# Side-chain requirements of a minibinder against a RimI-like acetylase

The target was a ribosomal protein S18 acetylase RimI-like enzyme from Nocardiaceae.

Target sequence: MNYSRVADPGNTSVRVVPAEARDLAAAAQLLVDFNREYNDPAPDPAWLADHLSTLIAGGDTSVLLLGDPAVAVAVLRFRTSTWSASSEAYLAEFYVIPPLRGRGIGSQFLAAILDHARERGATYMDLTTTEEDRAARRVYEKHGFDCHEGKGQGPVSLYYELDLE

Starting sequence of the 75-residue minibinder: DFFDELPDLSQSEAKGRVVRRYSDAFAEAEARGLTEEEDEALFQQWLADLREVQARHRAAGKDVNDPFLALIESN

In silico complex, binder last:
């Protein structure tokens, strides 16, 4: 089962946050820090921690943390495929604190995120990022993510969004 | 001065204060466009402060097993 991806100390430091865990406060704070870094509005951290608890308890969301104190956070959303009974994962949030960027931590964390998704039964994962985020793109591409149709031979896939309010 | 109160905290809480202390510095330096030399210097200063937390806990007779520092140093 487990082809040992040689776990370095970073992989042993990754944990999945339970619905009632004290770690939800740390996860919420990192997500707020993430939004603030991009000059985006962020909710109250206490509200967000409680909200994450609800999402985790609902069964379709995982929150992962790296380190104690936590230095990275990820949020995964799971859904059943349209085309089969398989589960699919969406990497909704992926954040590493500034001091650790460019040092391999993101790649180590992503490996553990993929392992968790596989353990949850996902056979597919997607994410979105911007063209300008070359550091994140390098991490994703190293792990086999591809933004082209036809496994790199087709056109670039575009992400479109629309507010419905 | 900053370090004087830290041994009263758990290692996680004390290290969290060091992490927070440096977050703005790293974000500002990134925005400015660090050279590799500047990035390494700031990182080594951060590591030194994390090691100081461990040293202060050791001097206070506390457990010094520190998987967090091992994580940071491995990179």
């Amino acid at each position: 089962m487990n082809y040992s991806r040689v776990a370095d100390p970073g992989n042993t430091s990754v944990r999945v946050v339970p619905a009632e865990a004290r770690d939800l406060a740390a996860a919420a704070q990192l997500l707020v820090d993430f939004n603030r870094e991009y000059n985006d509005p962020a909710p109250d951290p206490a509200w967000l921690a409680d909200h994450l608890s609800t999402l985790i308890a609902g069964g379709d969301t995982s929150v992962l943390l790296l380190g104690d104190p936590a230095v990275a956070v990820a949020v995964l959303r799971f859904r059943t495929s349209t085309w089969s009974a398989s589960s699919e994962a969406y990497l909704a949030e992926f954040y590493v604190i500034p001091p650790l960027r460019g040092r391999g931590i993101g790649s180590q964390f992503l490996a553990a995120i993929l392992d968790h998704a596989r353990e949850r039964g996902a056979t597919y994962m997607d994410l979105t990022t911007t063209e300008e985020d070359r550091a994140a793109r390098r991490v994703y591409e190293k792990h086999g993510f591809d933004c082209h149709e036809g496994k790199g031979q087709g056109p670039v896939s575009l992400y479109y969004e629309l507010d419905l309010e | 001065d900053f370090f004087d109160e830290l041994p009263d905290l758990s290692q996680s809480e004390a290290k969290g204060r060091v992490v927070r202390r440096y977050s703005d510095a790293f974000a500002e330096a990134e925005a400015r466009g660090l050279t590799e030399e500047e990035d390494e210097a700031l990182f080594q200063q951060w590591l030194a402060d994390l090691r100081e937390v461990q040293a202060r806990h050791r001097a206070a007779g506390k457990d010094v097993n520190d998987p967090f520092l091992a994580l940071i140093e491995s990179n």

The site on the target centred on a nonpolar stretch from Ile97 through Pro98 and Pro99 to Leu100. Around it lay the target's acidic Asp33 and Glu37, its basic Arg101 and Arg103, and a strand-and-loop segment from Leu66 to Val71. All structures and outcomes were computed, and none was measured in a laboratory.

Each mutant was made from the running best and compared with it. Residues below belong to the binder unless assigned to the target.

## Aromatic and basic contacts across the site

The first mutant carried tyrosine in place of Phe43, which lay in helix 3 against target Arg103. Predicted affinity stayed about level, and phenylalanine was retained. Tyrosine met the same arginine, suggesting that its hydroxyl added little.

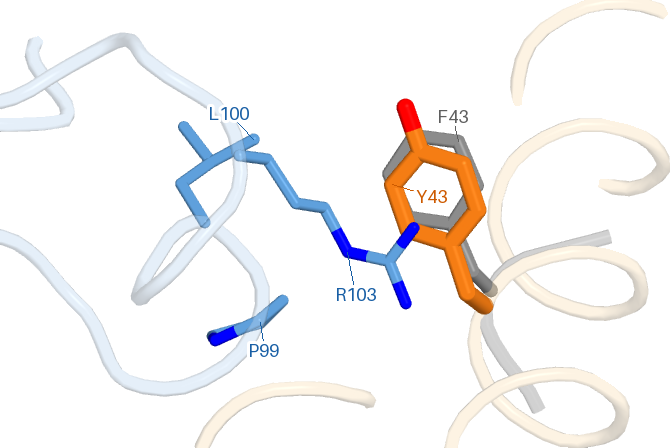
Tyrosine (orange) in place of Phe43 (gray), with target Pro99, Leu100 and Arg103 (blue). Dashes in these pictures mark polar contacts in a single prediction; the text goes by what most predictions agree on, which may be fewer bonds.

Isoleucine was tried in place of Phe26, a helix 2 residue resting on target Pro98 and Pro99. This mutant was expected to bind far less tightly than the running best. It could not be placed reliably on the target, perhaps because a branched side chain covered the prolines less well than a flat ring.

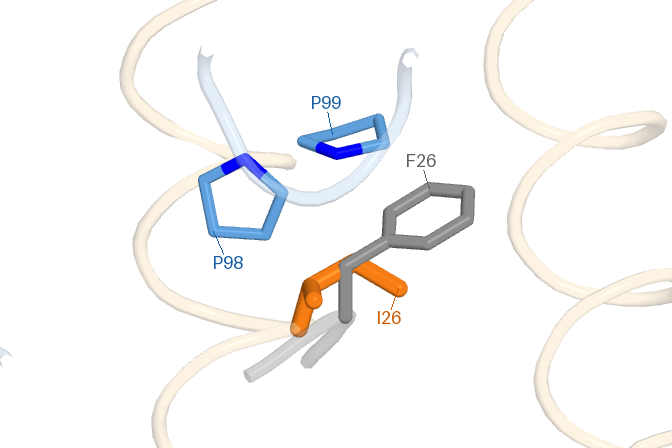
Isoleucine in place of Phe26, with target Pro98 and Pro99.

Arginine was put in place of Phe68, which contacted target Asp68, Pro69 and Val71 from helix 4. The result was modelled as a far inferior binder. Its binding mode was uncertain, and any attraction to the aspartate probably failed to repay the cost of a charge beside proline and valine.

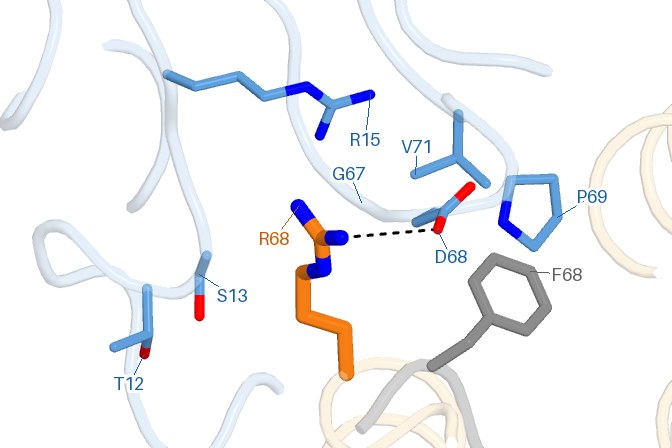
Arginine in place of Phe68, with target residues including Asp68, Pro69 and Val71.

The same contacts were at stake with valine in place of Phe68. Predicted affinity fell. Valine still touched target Asp68, Pro69 and Val71, while Trp46 reached target Ile97 and Pro67 reached target Asp68. The smaller side chain presumably buried less of the patch.

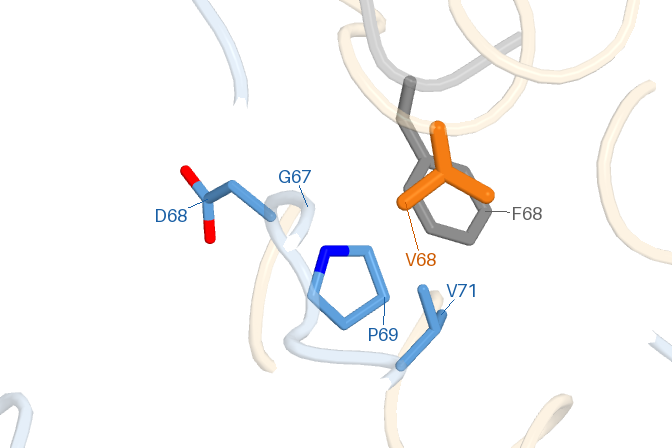
Valine in place of Phe68, with target Gly67, Asp68, Pro69 and Val71.

Next came arginine in place of Lys15, which leaned on target Pro69 from helix 2. Binding was expected to be weaker than for the running best. No dependable arrangement emerged, so the contacts could not explain the cost of this conservative substitution.

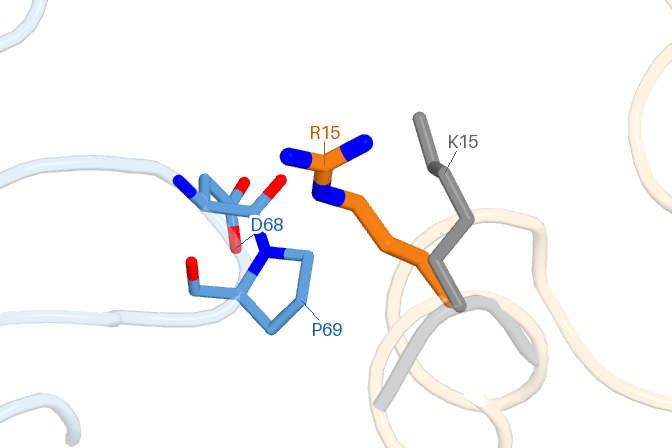
Arginine in place of Lys15, laid onto the earlier design's pose, with target Asp68 and Pro69.

One mutant combined glutamate in place of Arg20, valine in place of Phe26 and isoleucine in place of Leu71. Arg20 had formed a salt bridge with target Asp33, Phe26 had covered target Pro98 and Pro99, and Leu71 had met target Leu66 and Ile105. A far inferior binder was predicted, with no well-defined placement. Charge repulsion and loss of the ring were plausible causes, but neither was isolated here.

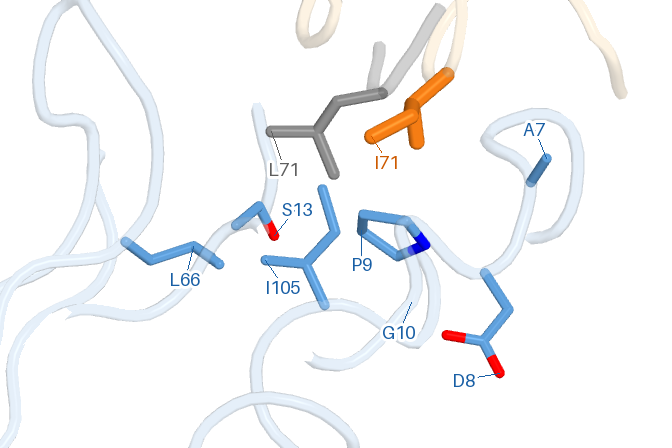
Isoleucine in place of Leu71, with target residues including Ser13, Leu66 and Ile105.

Tyrosine was introduced in place of Trp46, which spanned target Pro99 and Leu100 from helix 3. Computed affinity was about unchanged, and tryptophan stayed. Tyrosine touched only the proline, implying that a smaller ring could suffice.

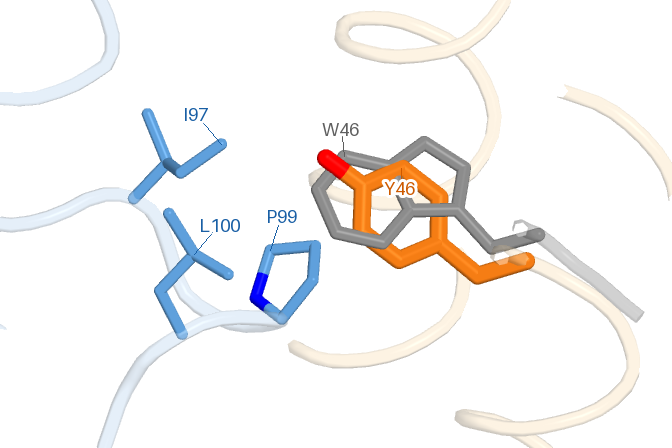
Tyrosine in place of Trp46, with target Ile97, Pro99 and Leu100.

Another mutant had tyrosine in place of both Arg20 and Phe26, the partners of target Asp33 and the proline pair respectively, and threonine in place of Ala70, which had no lasting contact. It was expected to bind far less tightly. Its position on the target was unresolved, and the lost salt bridge could not be separated from the other changes as a cause.

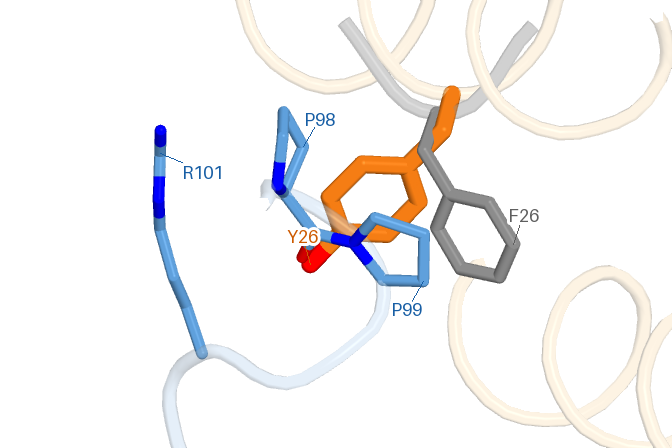
Tyrosine in place of Phe26, laid onto the earlier design's pose, with target Pro98, Pro99 and Arg101.

## Helices 2 and 3 and the C-terminal contacts

Arginine was placed in helix 2 in place of Ala27, which only grazed target Pro98. This gave a superior binder by prediction, and it became the running best. Arg27 formed a salt bridge with target Glu37, hydrogen-bonded to target Tyr95 and lay along target Pro98. Elsewhere, Trp46 gained target Ile97, and Asn75 lost its hydrogen bond to target Gln108. The long cationic side chain probably helped by reaching polar partners inaccessible to alanine.

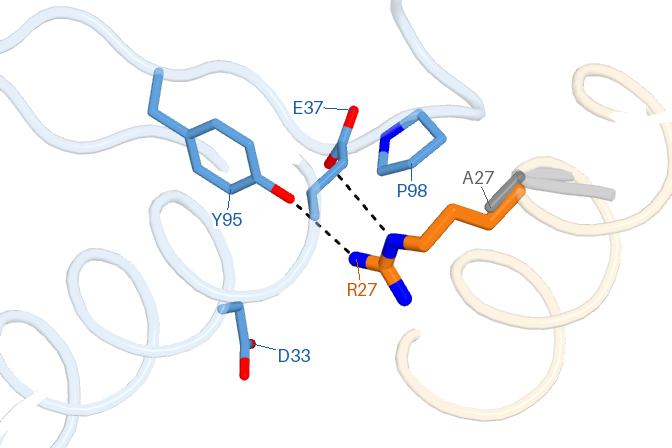
Arginine in place of Ala27, with target Asp33, Glu37, Tyr95 and Pro98.

Tyrosine followed in place of His57, a helix 3 residue without a persistent target contact. Predicted affinity fell sharply. Tyrosine also stayed clear of the target, but Leu71 traded target Ile105 for target Ser13, and Asn75 left target Arg103. These shifts did not readily explain so large an effect.

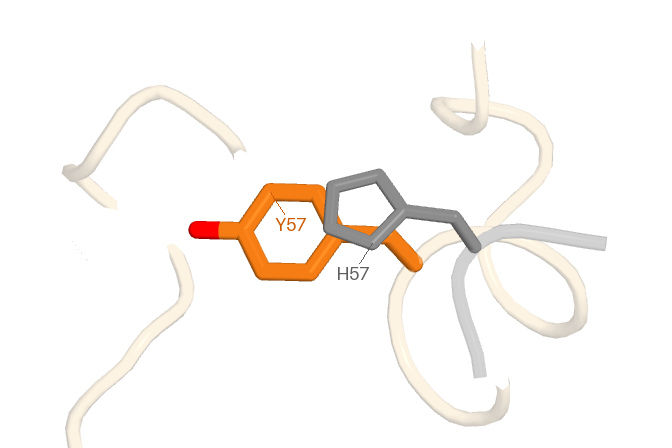
Tyrosine in place of His57, with no target residue near enough to be drawn.

Histidine in place of Phe26, methionine in place of Phe68 and valine in place of Asn75 came together. On the target, the original residues had touched the proline pair, the patch around Pro69, and Arg103 and Ile105, respectively. Much weaker binding was expected. Each replacement kept those partners, although Glu30 lost its salt bridge to target Arg101. Touching the same residues apparently did not ensure an equal fit, but no single substitution could be blamed.

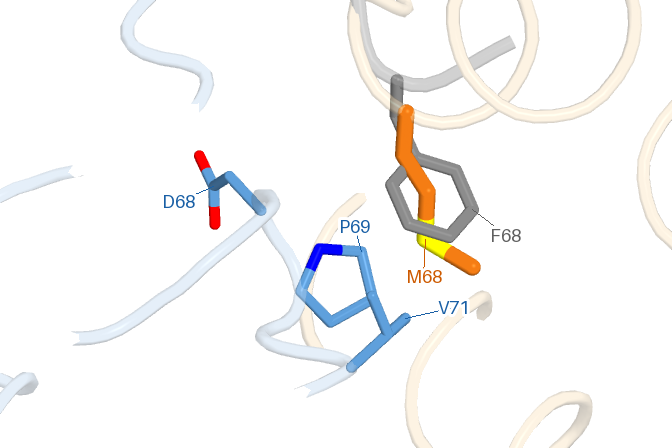
Methionine in place of Phe68, with target Asp68, Pro69 and Val71.

Tyrosine in place of Phe43, the neighbour of target Arg103, recurred with Arg27 present. It was modelled as a roughly equivalent binder and was not kept. The ring stayed on that arginine while Asn75 withdrew from it, and the hydroxyl again seemed merely tolerated.

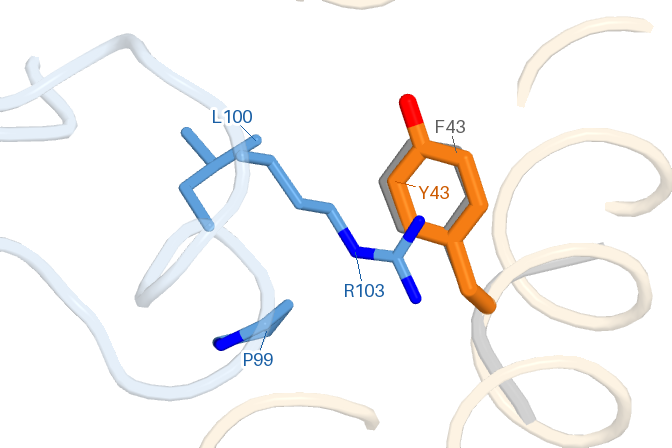
Tyrosine in place of Phe43, with target Pro99, Leu100 and Arg103.

Histidine was tried in place of Phe68, the ring covering target Asp68, Pro69 and Val71. Computed affinity dropped steeply. No trustworthy pose was found, and a smaller, more polar ring probably suited this patch poorly.

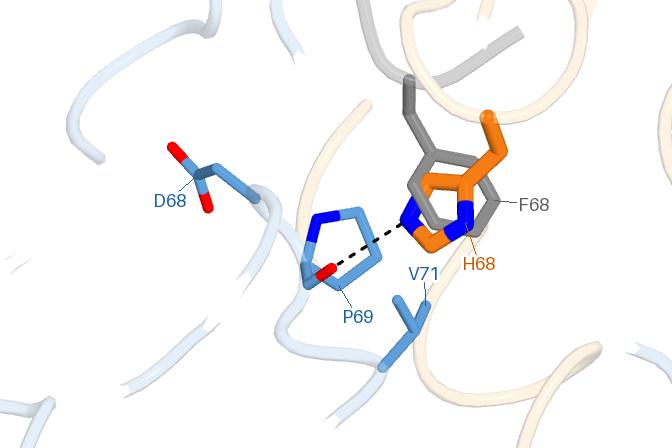
Histidine in place of Phe68, with target Asp68, Pro69 and Val71.

## Around the target's Asp68 loop and Arg103

The next mutant carried glycine in place of Asp8, threonine in place of Gln11 and tyrosine in place of Lys15. Only Lys15 had held a steady contact, with target Pro69. The mutant was expected to bind more tightly, and all three substitutions entered the running best. Tyr15 rested on that proline, Ser23 reached target Pro98, and Asn65 hydrogen-bonded to the backbone of target Asp68. Ring packing against proline may have helped, although indirect effects of Gly8 and Thr11, neither in lasting contact, could not be excluded.

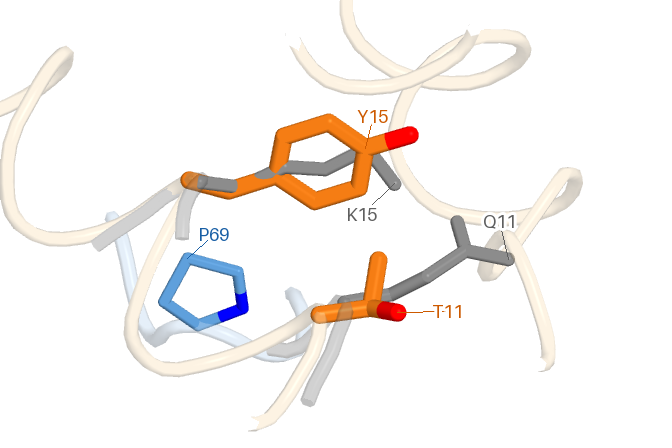
Tyrosine in place of Lys15 and threonine in place of Gln11, with target Pro69.

Methionine in place of Tyr22 accompanied tyrosine in place of Asp39 and tryptophan in place of Asn65. Tyr22 had brushed target Pro99, Asp39 had formed a salt bridge with target Arg103, and Asn65 had bonded to the backbone of target Asp68. An inferior binder was predicted. Met22 and Tyr39 only skimmed the target, Trp65 found no stable partner, and Ser23 left target Pro98, although Arg20 gained target Gln29. The lost polar interactions were a likely cause, with their shares unknown.

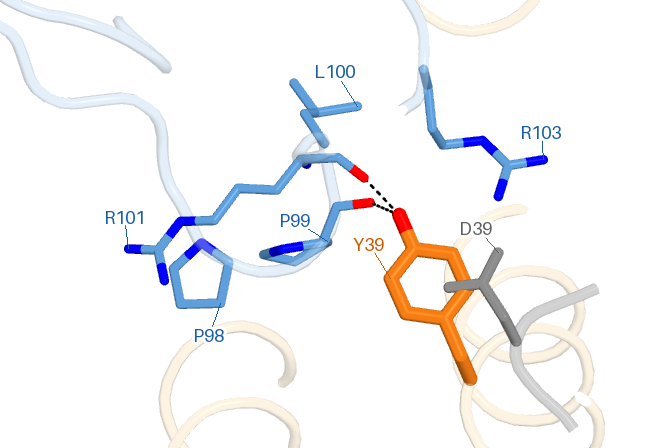
Tyrosine in place of Asp39, with target Pro98, Pro99, Leu100, Arg101 and Arg103.

Methionine in place of Asp39, tryptophan in place of Phe68 and aspartate in place of Asn75 altered the partners of target Arg103, the target's Pro69 patch and target Ile105, respectively. Predicted affinity fell greatly. The binder shifted, with Trp68 lying on target Pro69 and Val71 and hydrogen-bonding to that proline's backbone. Met39 had no steady partner, and Asp75 scarcely reached target Arg103. Ser12 and Asn65 lost their hydrogen bonds to target Asp68, and Glu30 its salt bridge to target Arg101. Either the bulkier ring or the altered charges could have displaced the binder.

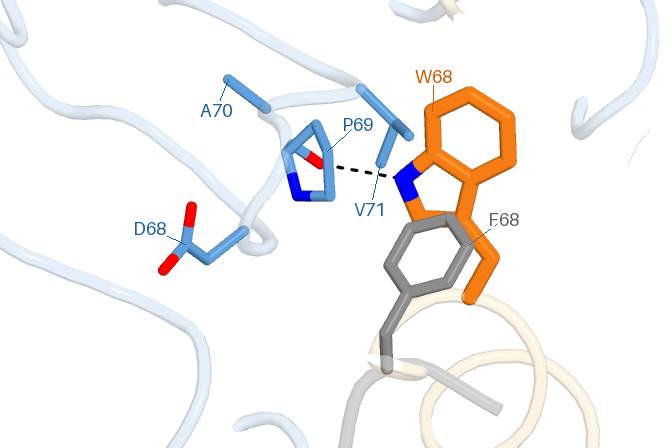
Tryptophan in place of Phe68, with target Asp68, Pro69, Ala70 and Val71.

## Helix 3 against target Pro99

Isoleucine was introduced in place of Trp46, which covered target Pro99 and Leu100. This mutant was expected to bind less tightly. Ile46 kept only the proline, and Ser12 touched target Asp68 without its hydrogen bond. Leu71 lost target Ile105, while Asn75 regained target Arg103. Since tyrosine had given up the leucine without penalty, the missing ring was the likelier cause.

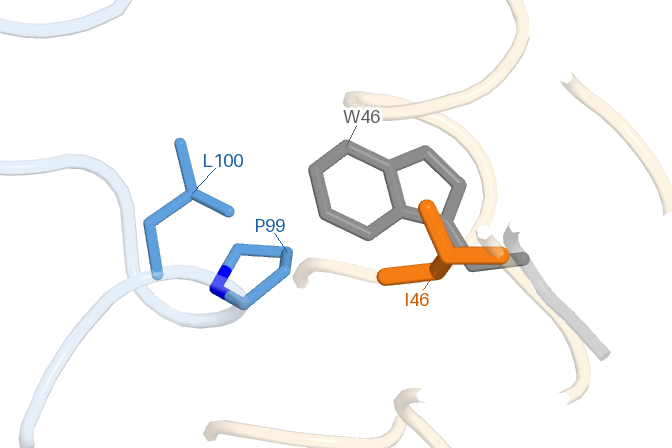
Isoleucine in place of Trp46, with target Pro99 and Leu100.

Phenylalanine was introduced in place of Trp46, over the same target proline and leucine. It was modelled as a superior binder and was kept. Phe46 also touched only target Pro99, suggesting that a compact ring without a polar group fitted best.

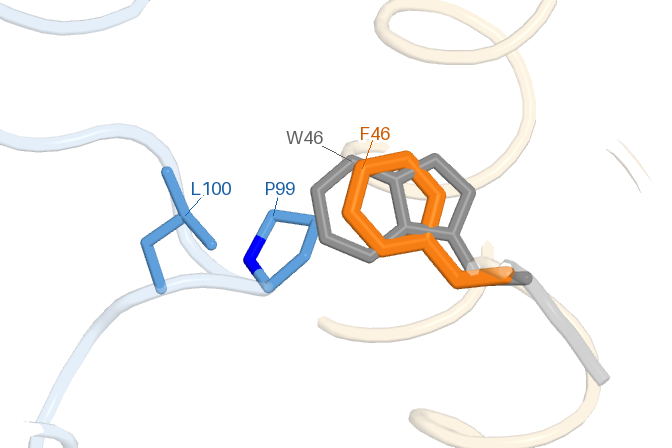
Phenylalanine in place of Trp46, with target Pro99 and Leu100.

## The interface as a whole

That mutant was the overall best, predicted to bind far better than the start and with a confidently modelled interface. It carried Gly8, Thr11, Tyr15, Arg27 and Phe46.

Final sequence: DFFDELPGLSTSEAYGRVVRRYSDAFREAEARGLTEEEDEALFQQFLADLREVQARHRAAGKDVNDPFLALIESN

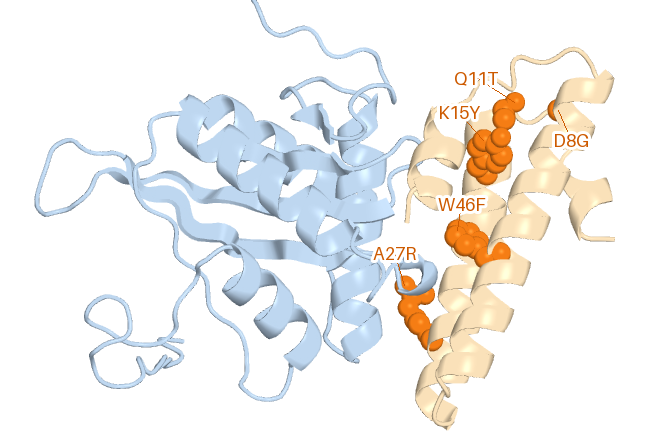
The final complex, with the target pale blue, the binder pale orange and side chains differing from the start as orange spheres.

The predictions favored aromatic rings on the target's prolines: Phe26 on target Pro98 and Pro99, Phe46 on target Pro99, and Phe68 on target Pro69 and Val71. Tyr15 fitted this pattern, although it was tested only in combination, and position 43 accepted phenylalanine or tyrosine. Leu71 and Ile72 supplied further nonpolar packing.

Around that core, the predictions favored complementary charges, with Arg27 reaching target Glu37 and Tyr95, and Asp39 and Glu40 facing target Arg103. They disfavored branched aliphatic residues at positions 26, 46 and 68, arginine or histidine at 68, arginine at 15, combinations that removed Asp39, and tyrosine at 57, even though that position lay outside the contact surface.